# Substitutions in a nanobody directed at a DUF2787 domain-containing protein

The surface covered by this nanobody (VHH) spanned strands, loops and helical segments of a DUF2787 domain-containing protein from Aeromonadaceae, and mixed hydrophobic side chains with histidines and acidic residues. All structures and binding effects described here came from prediction rather than measurement.

Target sequence: MSNRDIALNWQGLSLPVSRQLAVCLTDLLNGHHPAWPQARAVTMNFRDPDYGPESGGFHPVEIRLQRQGNLWSLVYITDFSYVGMGDYAELAKEVDFDFSSQEGLVAYAHVVPLSELGEFYELWEGNFLTYLSLGVYAITVATG

Starting nanobody: EVQLVESGGGLVQAGGSLRLSCVASGINIAGHPMAWYRQPPGNERDWVATIIRGFTLYADSVKGRFTVSRDNAKNTLYLQMNSLEPEDTATYYCWDAPIQIWGQGTLVTVSS

Predicted starting complex, target first:
């Protein structure tokens, strides 16, 4: 890797973000976007193409990063699931870890200080990294 | 036909305990994020506790005294309330997050 490789700031956050997650996200940045050297923010979407309100599957995940010089920082990590019944089921934010506001959203509606979600985040991250290693997601990386 | 029905409320002296039940019908609550709320007399509904993906969260005012649990076989959510204080007096409501429905509430009165 060159001296110009990007770095992700994963230490000193309100949640115990792992080195493994930081490496995975950095690899995705380096591997996916030809215009990222000029981009100031990227959004990554992790989608199980078989996920549906009746079939189940792996929840969609969205991760947003923003750039500060040569260092990228987490803005938020969002996990989605369906709410509602039958034909009216809609995809909604079930869990949101927002590093910019220092707030966590749980169960679609309840907002708590992000610092209170450390143990829940460890469970969430462990599961996400496992699913990622199993190849369950179609991954897109977009600027903006 | 989808319903949440709370029960187990009543009058209890300070320092006492109650266990609330929330029985669901018309839906299977296994795996659902769910919560308990309470509405003190003359006040707005306040969050008490949430269960989500095997993890539990509590409002600061009830931490260490209240425990939420779920029995999937009985399709029932529970709230165990210990060391009750007069400030815990409220109507307690069960809420199912994915379906966004409330129960009718069960009244808890804690006397000093």
């Amino acid at each position: 890797m060159s001296n110009r490789d990007i770095a992700l700031n994963w230490q000193g956050l309100s949640l115990p973000v792992s080195r493994q997650l930081a490496v995975c996200l950095t690899d995705l940045l380096n591997g996916h976007h030809p215009a990222w050297p000029q981009a100031r923010a990227v959004t990554m979407n992790f989608r199980d193409p078989d996920y549906g309100p009746e079939s189940g599957g792996f929840h969609p995940v969205e991760i947003r990063l923003q750039r500060q010089g040569n260092l990228w920082s987490l803005v938020y990590i969002t996990d989605f699931s369906y709410v509602g019944m039958g034909d009216y089921a809609e995809l909604a934010k079930e869990v949101d870890f927002d590093f910019s506001s220092q707030e966590g959203l749980v169960a679609y509606a309840h907002v708590v200080p992000l610092s209170e979600l450390g143990e829940f985040y460890e469970l969430w991250e462990g599961n996400f990294l496992t699913y990622l290693s199993l190849g369950v997601y179609a991954i897109t990386v977009a600027t903006g | 036909e989808v319903q949440l029905v709370e029960s187990g409320g009543g009058l209890v002296q300070a320092g006492g305990s109650l266990r609330l039940s929330c029985v669901a019908s018309g839906i299977n609550i296994a795996g659902h994020p769910m919560a308990w709320y309470r509405q003190p007399p003359g006040n707005e509904r306040d969050w008490v506790a949430t269960i989500i993906r095997g993890f539990t969260l509590y409002a600061d005012s009830v931490k260490g005294r209240f425990t939420v649990s779920r029995d999937n076989a009985k399709n029932t959510l529970y709230l165990q309330m210990n060391s009750l204080e007069p400030e815990d007096t409220a109507t307690y409501y069960c809420w199912d997050a994915p379906i966004q429905i409330w129960g009718q509430g069960t009244l808890v009165t804690v006397s000093s």

Residues were numbered sequentially along each chain, not by an antibody scheme. Each step made one substitution in the best design so far and was compared with that design.

## Threonine 50 to isoleucine

Taken alone, threonine 50 to isoleucine was predicted to tighten binding. In CDR2, threonine had only grazed the target's Ala107, whereas the larger, nonpolar isoleucine packed against its His110, probably filling the space better. The binder's Gln100 also gained contact with target Val83. Ile50 was carried forward.

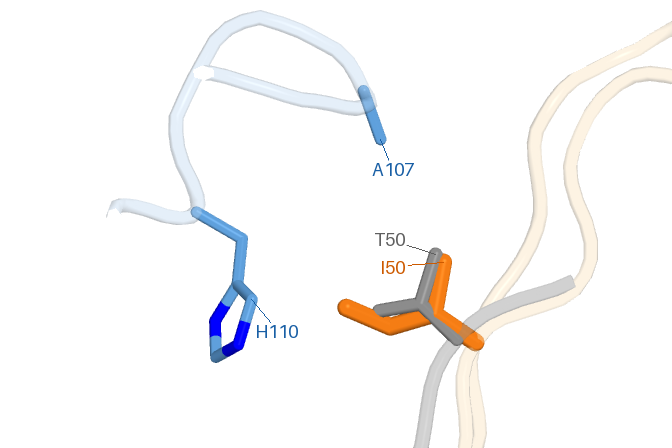
Threonine 50 to isoleucine near target Ala107 and His110, with the old side chain gray, the new one orange and target residues blue. Here and below, any dashes link polar atoms that lie close in one sampled model; the text counts only contacts that most of the models share.

## Leucine 57 to isoleucine

Per the model, leucine 57 to isoleucine probably left recognition intact. This CDR2 residue exchanged glancing contacts with the target's His110 and Val112 for packing on Val106, while the binder's Tyr37 and Trp95 engaged His110. These gains brought no clear advantage, and leucine stayed.

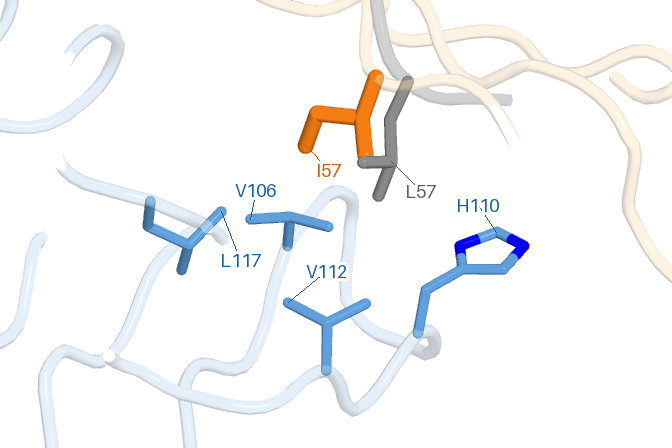
Leucine 57 to isoleucine beside target Val106, His110 and Val112.

## Phenylalanine 55 to leucine

Phenylalanine 55 to leucine appeared strongly detrimental to modelled binding. The CDR2 ring had lain against the target's helical Leu117, Glu119 and Phe120. Leucine kept Phe120 and reached Leu123 but lost the others, suggesting that this surface suited a broad aromatic face.

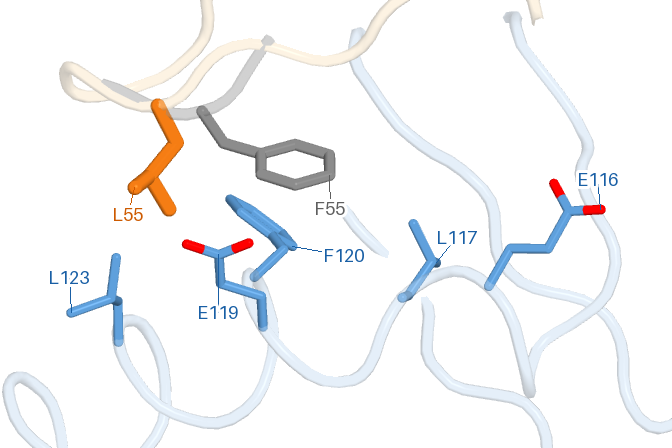
Phenylalanine 55 to leucine against target Leu117, Glu119, Phe120 and Leu123.

## Leucine 57 to tryptophan

Predicted affinity after leucine 57 to tryptophan stood far below that of the best design so far. The indole packed on the target's Val106, His110, Val112 and Leu117, much more extensively than leucine. The binder's Pro33 gained target Tyr108 while its Gln100 lost Val83, so the bulk may have shifted the nanobody unfavorably.

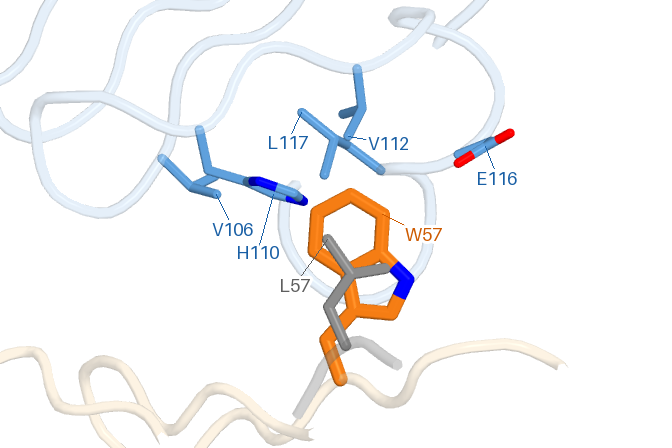
Leucine 57 to tryptophan among target Val106, His110, Val112 and Leu117.

## Arginine 53 to serine

Arginine 53 to serine was computed to reduce affinity sharply. From CDR2, arginine had formed salt bridges with the target's Asp79 and Glu94, hydrogen-bonded to His59 and packed on Phe120. The variant could not be placed reliably; serine was presumably too short to reach these partners.

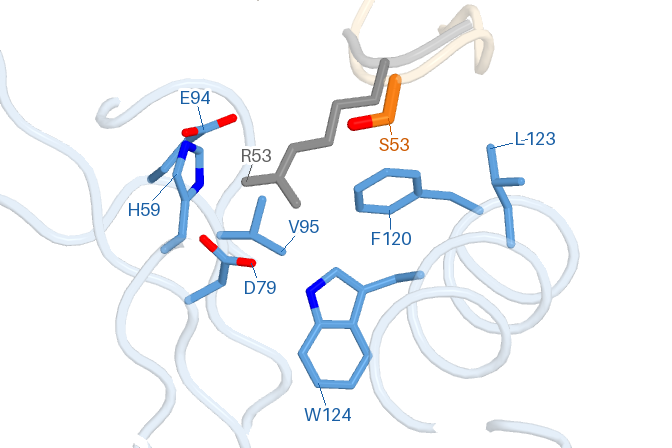
Arginine 53 to serine near target His59, Asp79, Glu94 and Phe120.

## Leucine 57 to glutamine

The leucine 57 to glutamine variant was expected to bind far less tightly, and its position on the target was uncertain. Although leucine had made only light contact, a polar amide may have been ill suited to the largely hydrophobic surroundings.

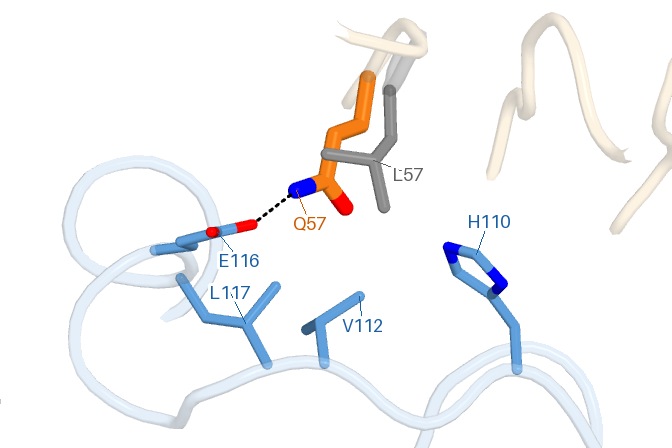
Leucine 57 to glutamine near target His110, Val112 and Leu117.

## Alanine 97 to tyrosine

According to the model, alanine 97 to tyrosine probably preserved recognition. In CDR3, tyrosine retained alanine's packing on the target's Tyr108, added Ala107 and His110, and hydrogen-bonded to the latter. The binder's Pro33 and Ile52 gained contacts too. The enlarged interface did not account for the unchanged outcome, and alanine remained.

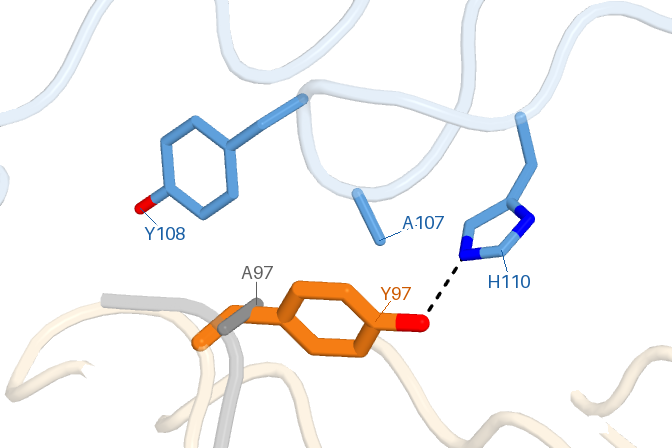
Alanine 97 to tyrosine beside target Ala107, Tyr108 and His110.

## Isoleucine 52 to tryptophan

Isoleucine 52 to tryptophan appeared highly damaging to predicted binding. This CDR2 isoleucine had rested against the target's Glu94 and Phe120. No dependable arrangement emerged with tryptophan, perhaps because the site could not accommodate its rings.

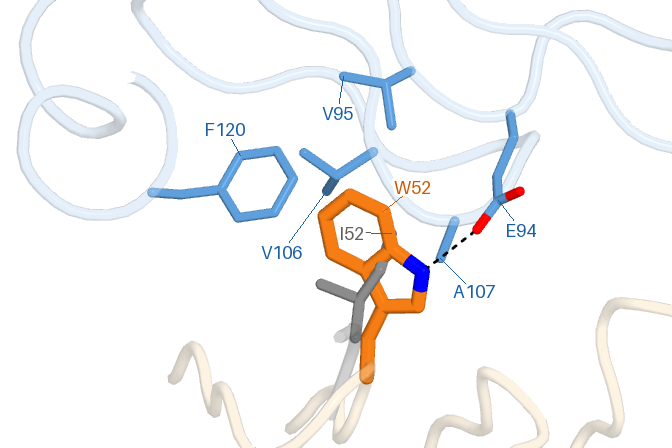
Isoleucine 52 to tryptophan near target Glu94, Val106 and Phe120.

## Arginine 53 to histidine

Modelled affinity after arginine 53 to histidine fell far below that of the best design so far. Histidine packed on and hydrogen-bonded to the target's Glu94, but lost His59, Asp79 and Phe120. New contacts from the binder's Tyr37 and Ile52 evidently did not offset the shorter reach.

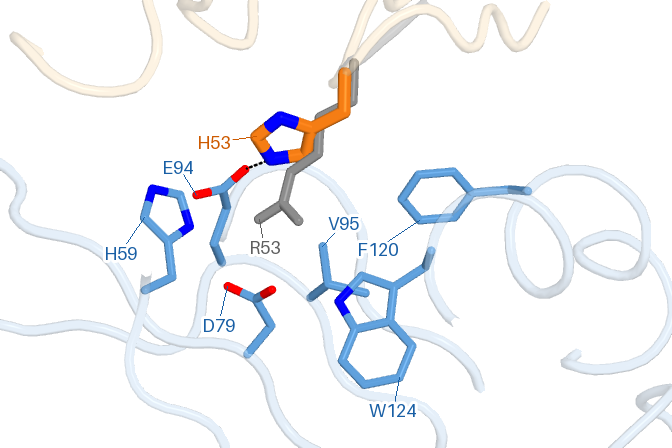
Arginine 53 to histidine near target His59, Asp79, Glu94 and Phe120.

## Arginine 53 to proline

Arginine 53 to proline was predicted to be strongly affinity-reducing, and yielded no trustworthy complex. Proline could donate no hydrogen bond to the target's Asp79 or Glu94, and its ring may also have distorted CDR2.

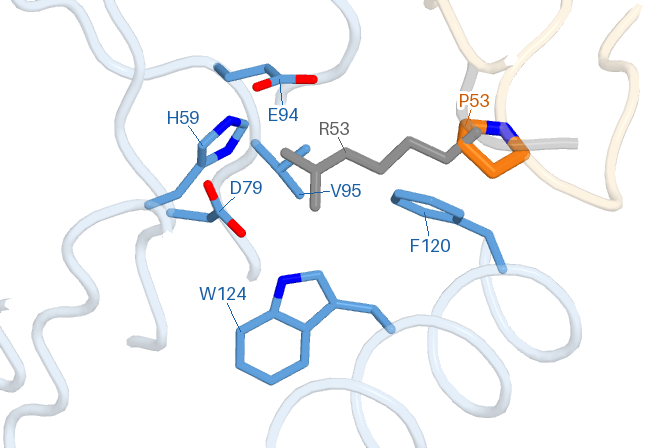
Arginine 53 to proline near target Asp79, Glu94 and Phe120.

## Proline 33 to arginine

On its own, proline 33 to arginine was expected to weaken binding greatly. The CDR1 proline had nestled against the target's Glu94 and Ala107. Despite a charge complementary to Glu94, the variant found no convincing placement, possibly for lack of room.

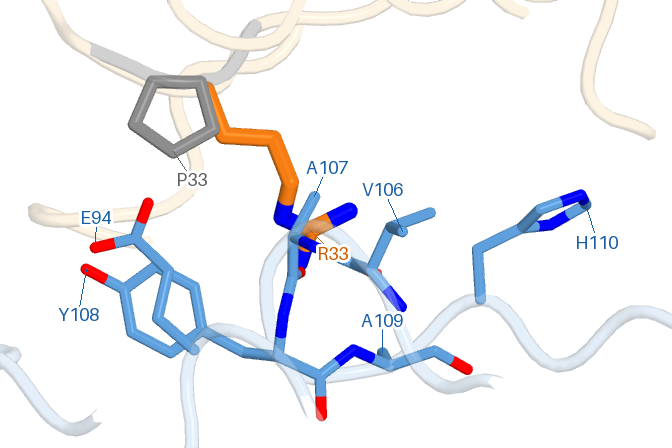
Proline 33 to arginine, laid onto the earlier design's pose, near target Glu94, Ala107 and Tyr108.

## Proline 33 to leucine

In the model, proline 33 to leucine severely impaired recognition, again leaving the binding geometry unresolved. Nonpolar character alone thus seemed insufficient beside the target's Glu94 and Ala107, where proline's compactness or rigidity may have mattered.

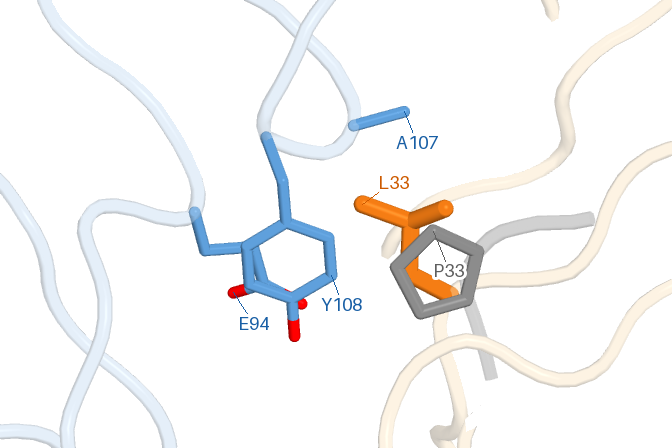
Proline 33 to leucine near target Glu94, Ala107 and Tyr108.

## Leucine 57 to phenylalanine

Leucine 57 to phenylalanine appeared detrimental to computed binding, though less so than tryptophan. Leucine's light contacts gave way to packing on the target's Val106, Leu117 and Phe120, and the binder's Ile52 reached Ala107. The contacts did not explain the loss, but the series suggested a preference for medium-sized aliphatic residues.

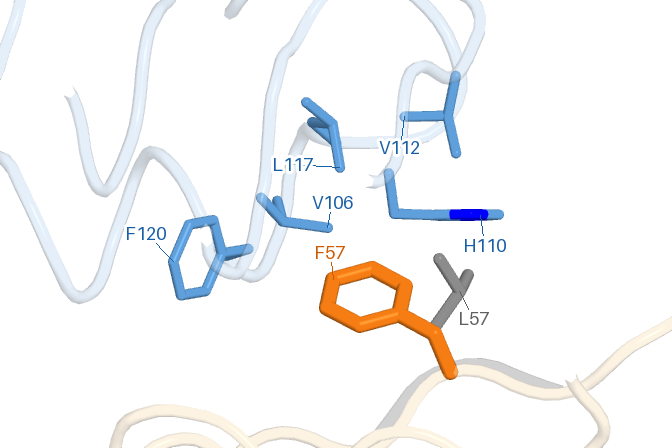
Leucine 57 to phenylalanine against target Val106, Leu117 and Phe120.

## Proline 33 to glutamate

Predicted affinity after proline 33 to glutamate lay far below that of the best design so far. Glutamate lost the target's Ala107 and pressed against its Glu94, probably adding charge repulsion to the cost of removing proline. Elsewhere, the binder's Tyr37 gained a hydrogen bond to target His110, while its Pro98 lost Tyr108.

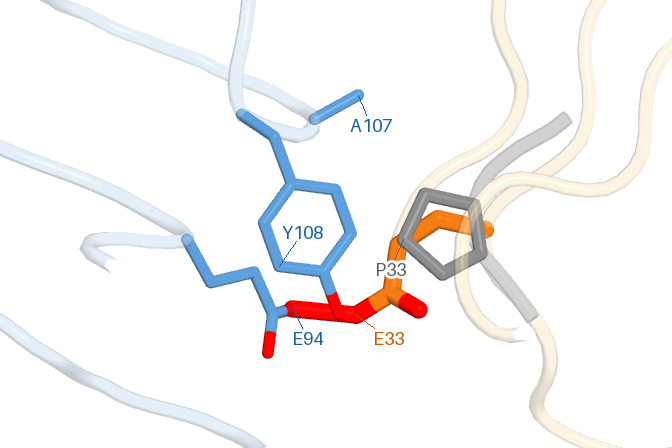
Proline 33 to glutamate near target Glu94, Ala107 and Tyr108.

## Proline 98 to glutamate

Proline 98 to glutamate was computed to be affinity-reducing. This CDR3 position kept its backbone-to-backbone hydrogen bond with the target's Gly84, but gave up proline's packing on Tyr108. The acidic side chain apparently offered nothing in return.

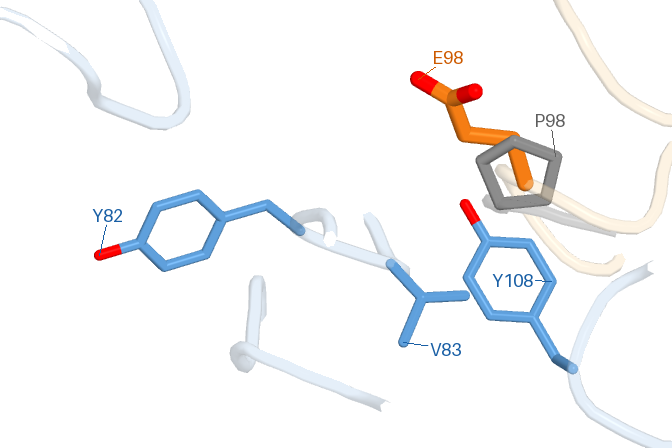
Proline 98 to glutamate near target Tyr82, Val83 and Tyr108.

## Proline 98 to lysine

By itself, proline 98 to lysine was predicted to tighten binding. Lysine likewise kept the bond to the target's Gly84 and lost Tyr108, but added a hydrogen bond to the backbone of Tyr82. Its amine could donate to a carbonyl, as glutamate's carboxylate could not, which plausibly explained the difference. The binder's Pro33 also picked up target Tyr108, and its Leu57 packed on Val112. Lys98 was carried forward.

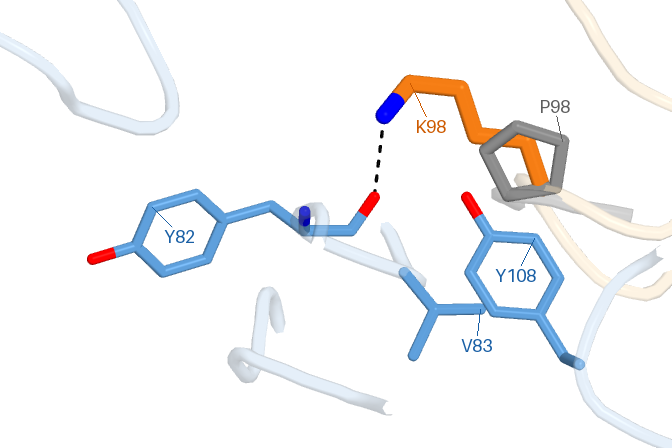
Proline 98 to lysine near target Tyr82, Val83 and Tyr108.

## Arginine 53 to threonine

Per the model, arginine 53 to threonine greatly impaired recognition. The short side chain merely brushed the target's Phe120, forfeiting the bonds to His59, Asp79 and Glu94. The binder's Ile52 and Leu57 also lost packing on target Glu94 and Val112, respectively, suggesting a wider loosening of CDR2.

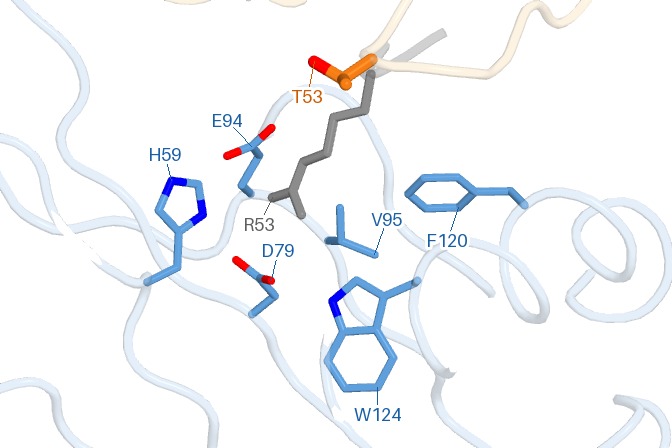
Arginine 53 to threonine near target His59, Asp79, Glu94 and Phe120.

## Arginine 53 to glutamine

Arginine 53 to glutamine appeared beneficial to predicted binding. Glutamine lost the target's His59, but hydrogen-bonded to Asp79 and Glu94 in place of the salt bridges and still packed on Phe120. Reaching both carboxylates therefore seemed more important than carrying a charge. The binder's Ile52 gained target Val106 and Ala107, while its Phe55 lost Leu117 and its Leu57 lost Val112. Gln53 was kept.

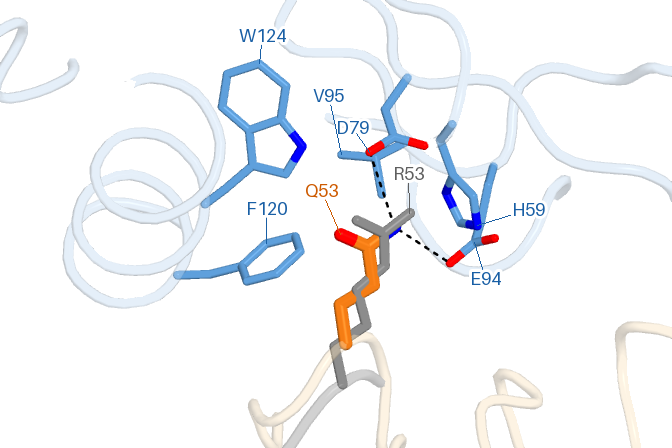
Arginine 53 to glutamine near target His59, Asp79, Glu94 and Phe120.

## The final design and the target's preferences

The best design overall combined Ile50, Gln53 and Lys98. It had a confidently modelled interface and was predicted to bind far better than the starting nanobody.

Final sequence: EVQLVESGGGLVQAGGSLRLSCVASGINIAGHPMAWYRQPPGNERDWVAIIIQGFTLYADSVKGRFTVSRDNAKNTLYLQMNSLEPEDTATYYCWDAKIQIWGQGTLVTVSS

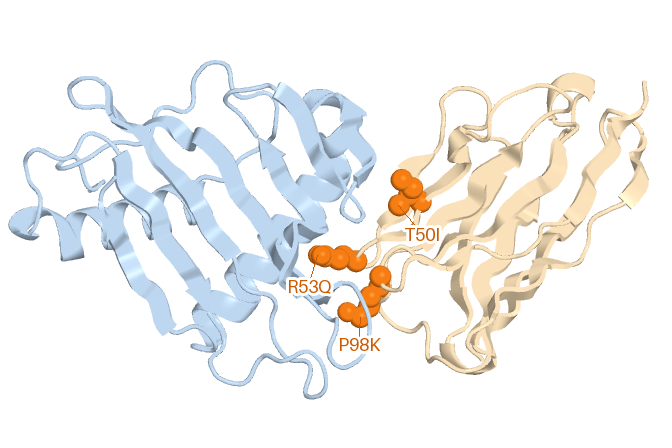
The final complex, with the target pale blue, the binder pale orange and side chains differing from the start as orange spheres.

In CDR2, the predictions favored a hydrogen-bond donor at position 53 long enough to reach the target's Asp79 and Glu94, with glutamine preferred to arginine. Around it they favored hydrophobic packing: isoleucine at 50 against target His110, isoleucine at 52 against Val106 and Phe120, phenylalanine at 55 against the helix, and leucine or isoleucine at 57.

Elsewhere, they favored compact proline at 33 and lysine at 98, bonded to the target's backbone at Tyr82 and Gly84. Position 97 tolerated alanine or tyrosine. The binder's Val2, Ile27 and Ile99 covered target Met85, and its Trp47 met His110, although these positions were not varied.

The predictions disfavored short residues, histidine or proline at 53, tryptophan at 52, leucine at 55, aromatics or glutamine at 57, glutamate at 98, and every replacement tried at 33. Additional contacts alone did not reliably improve predicted binding.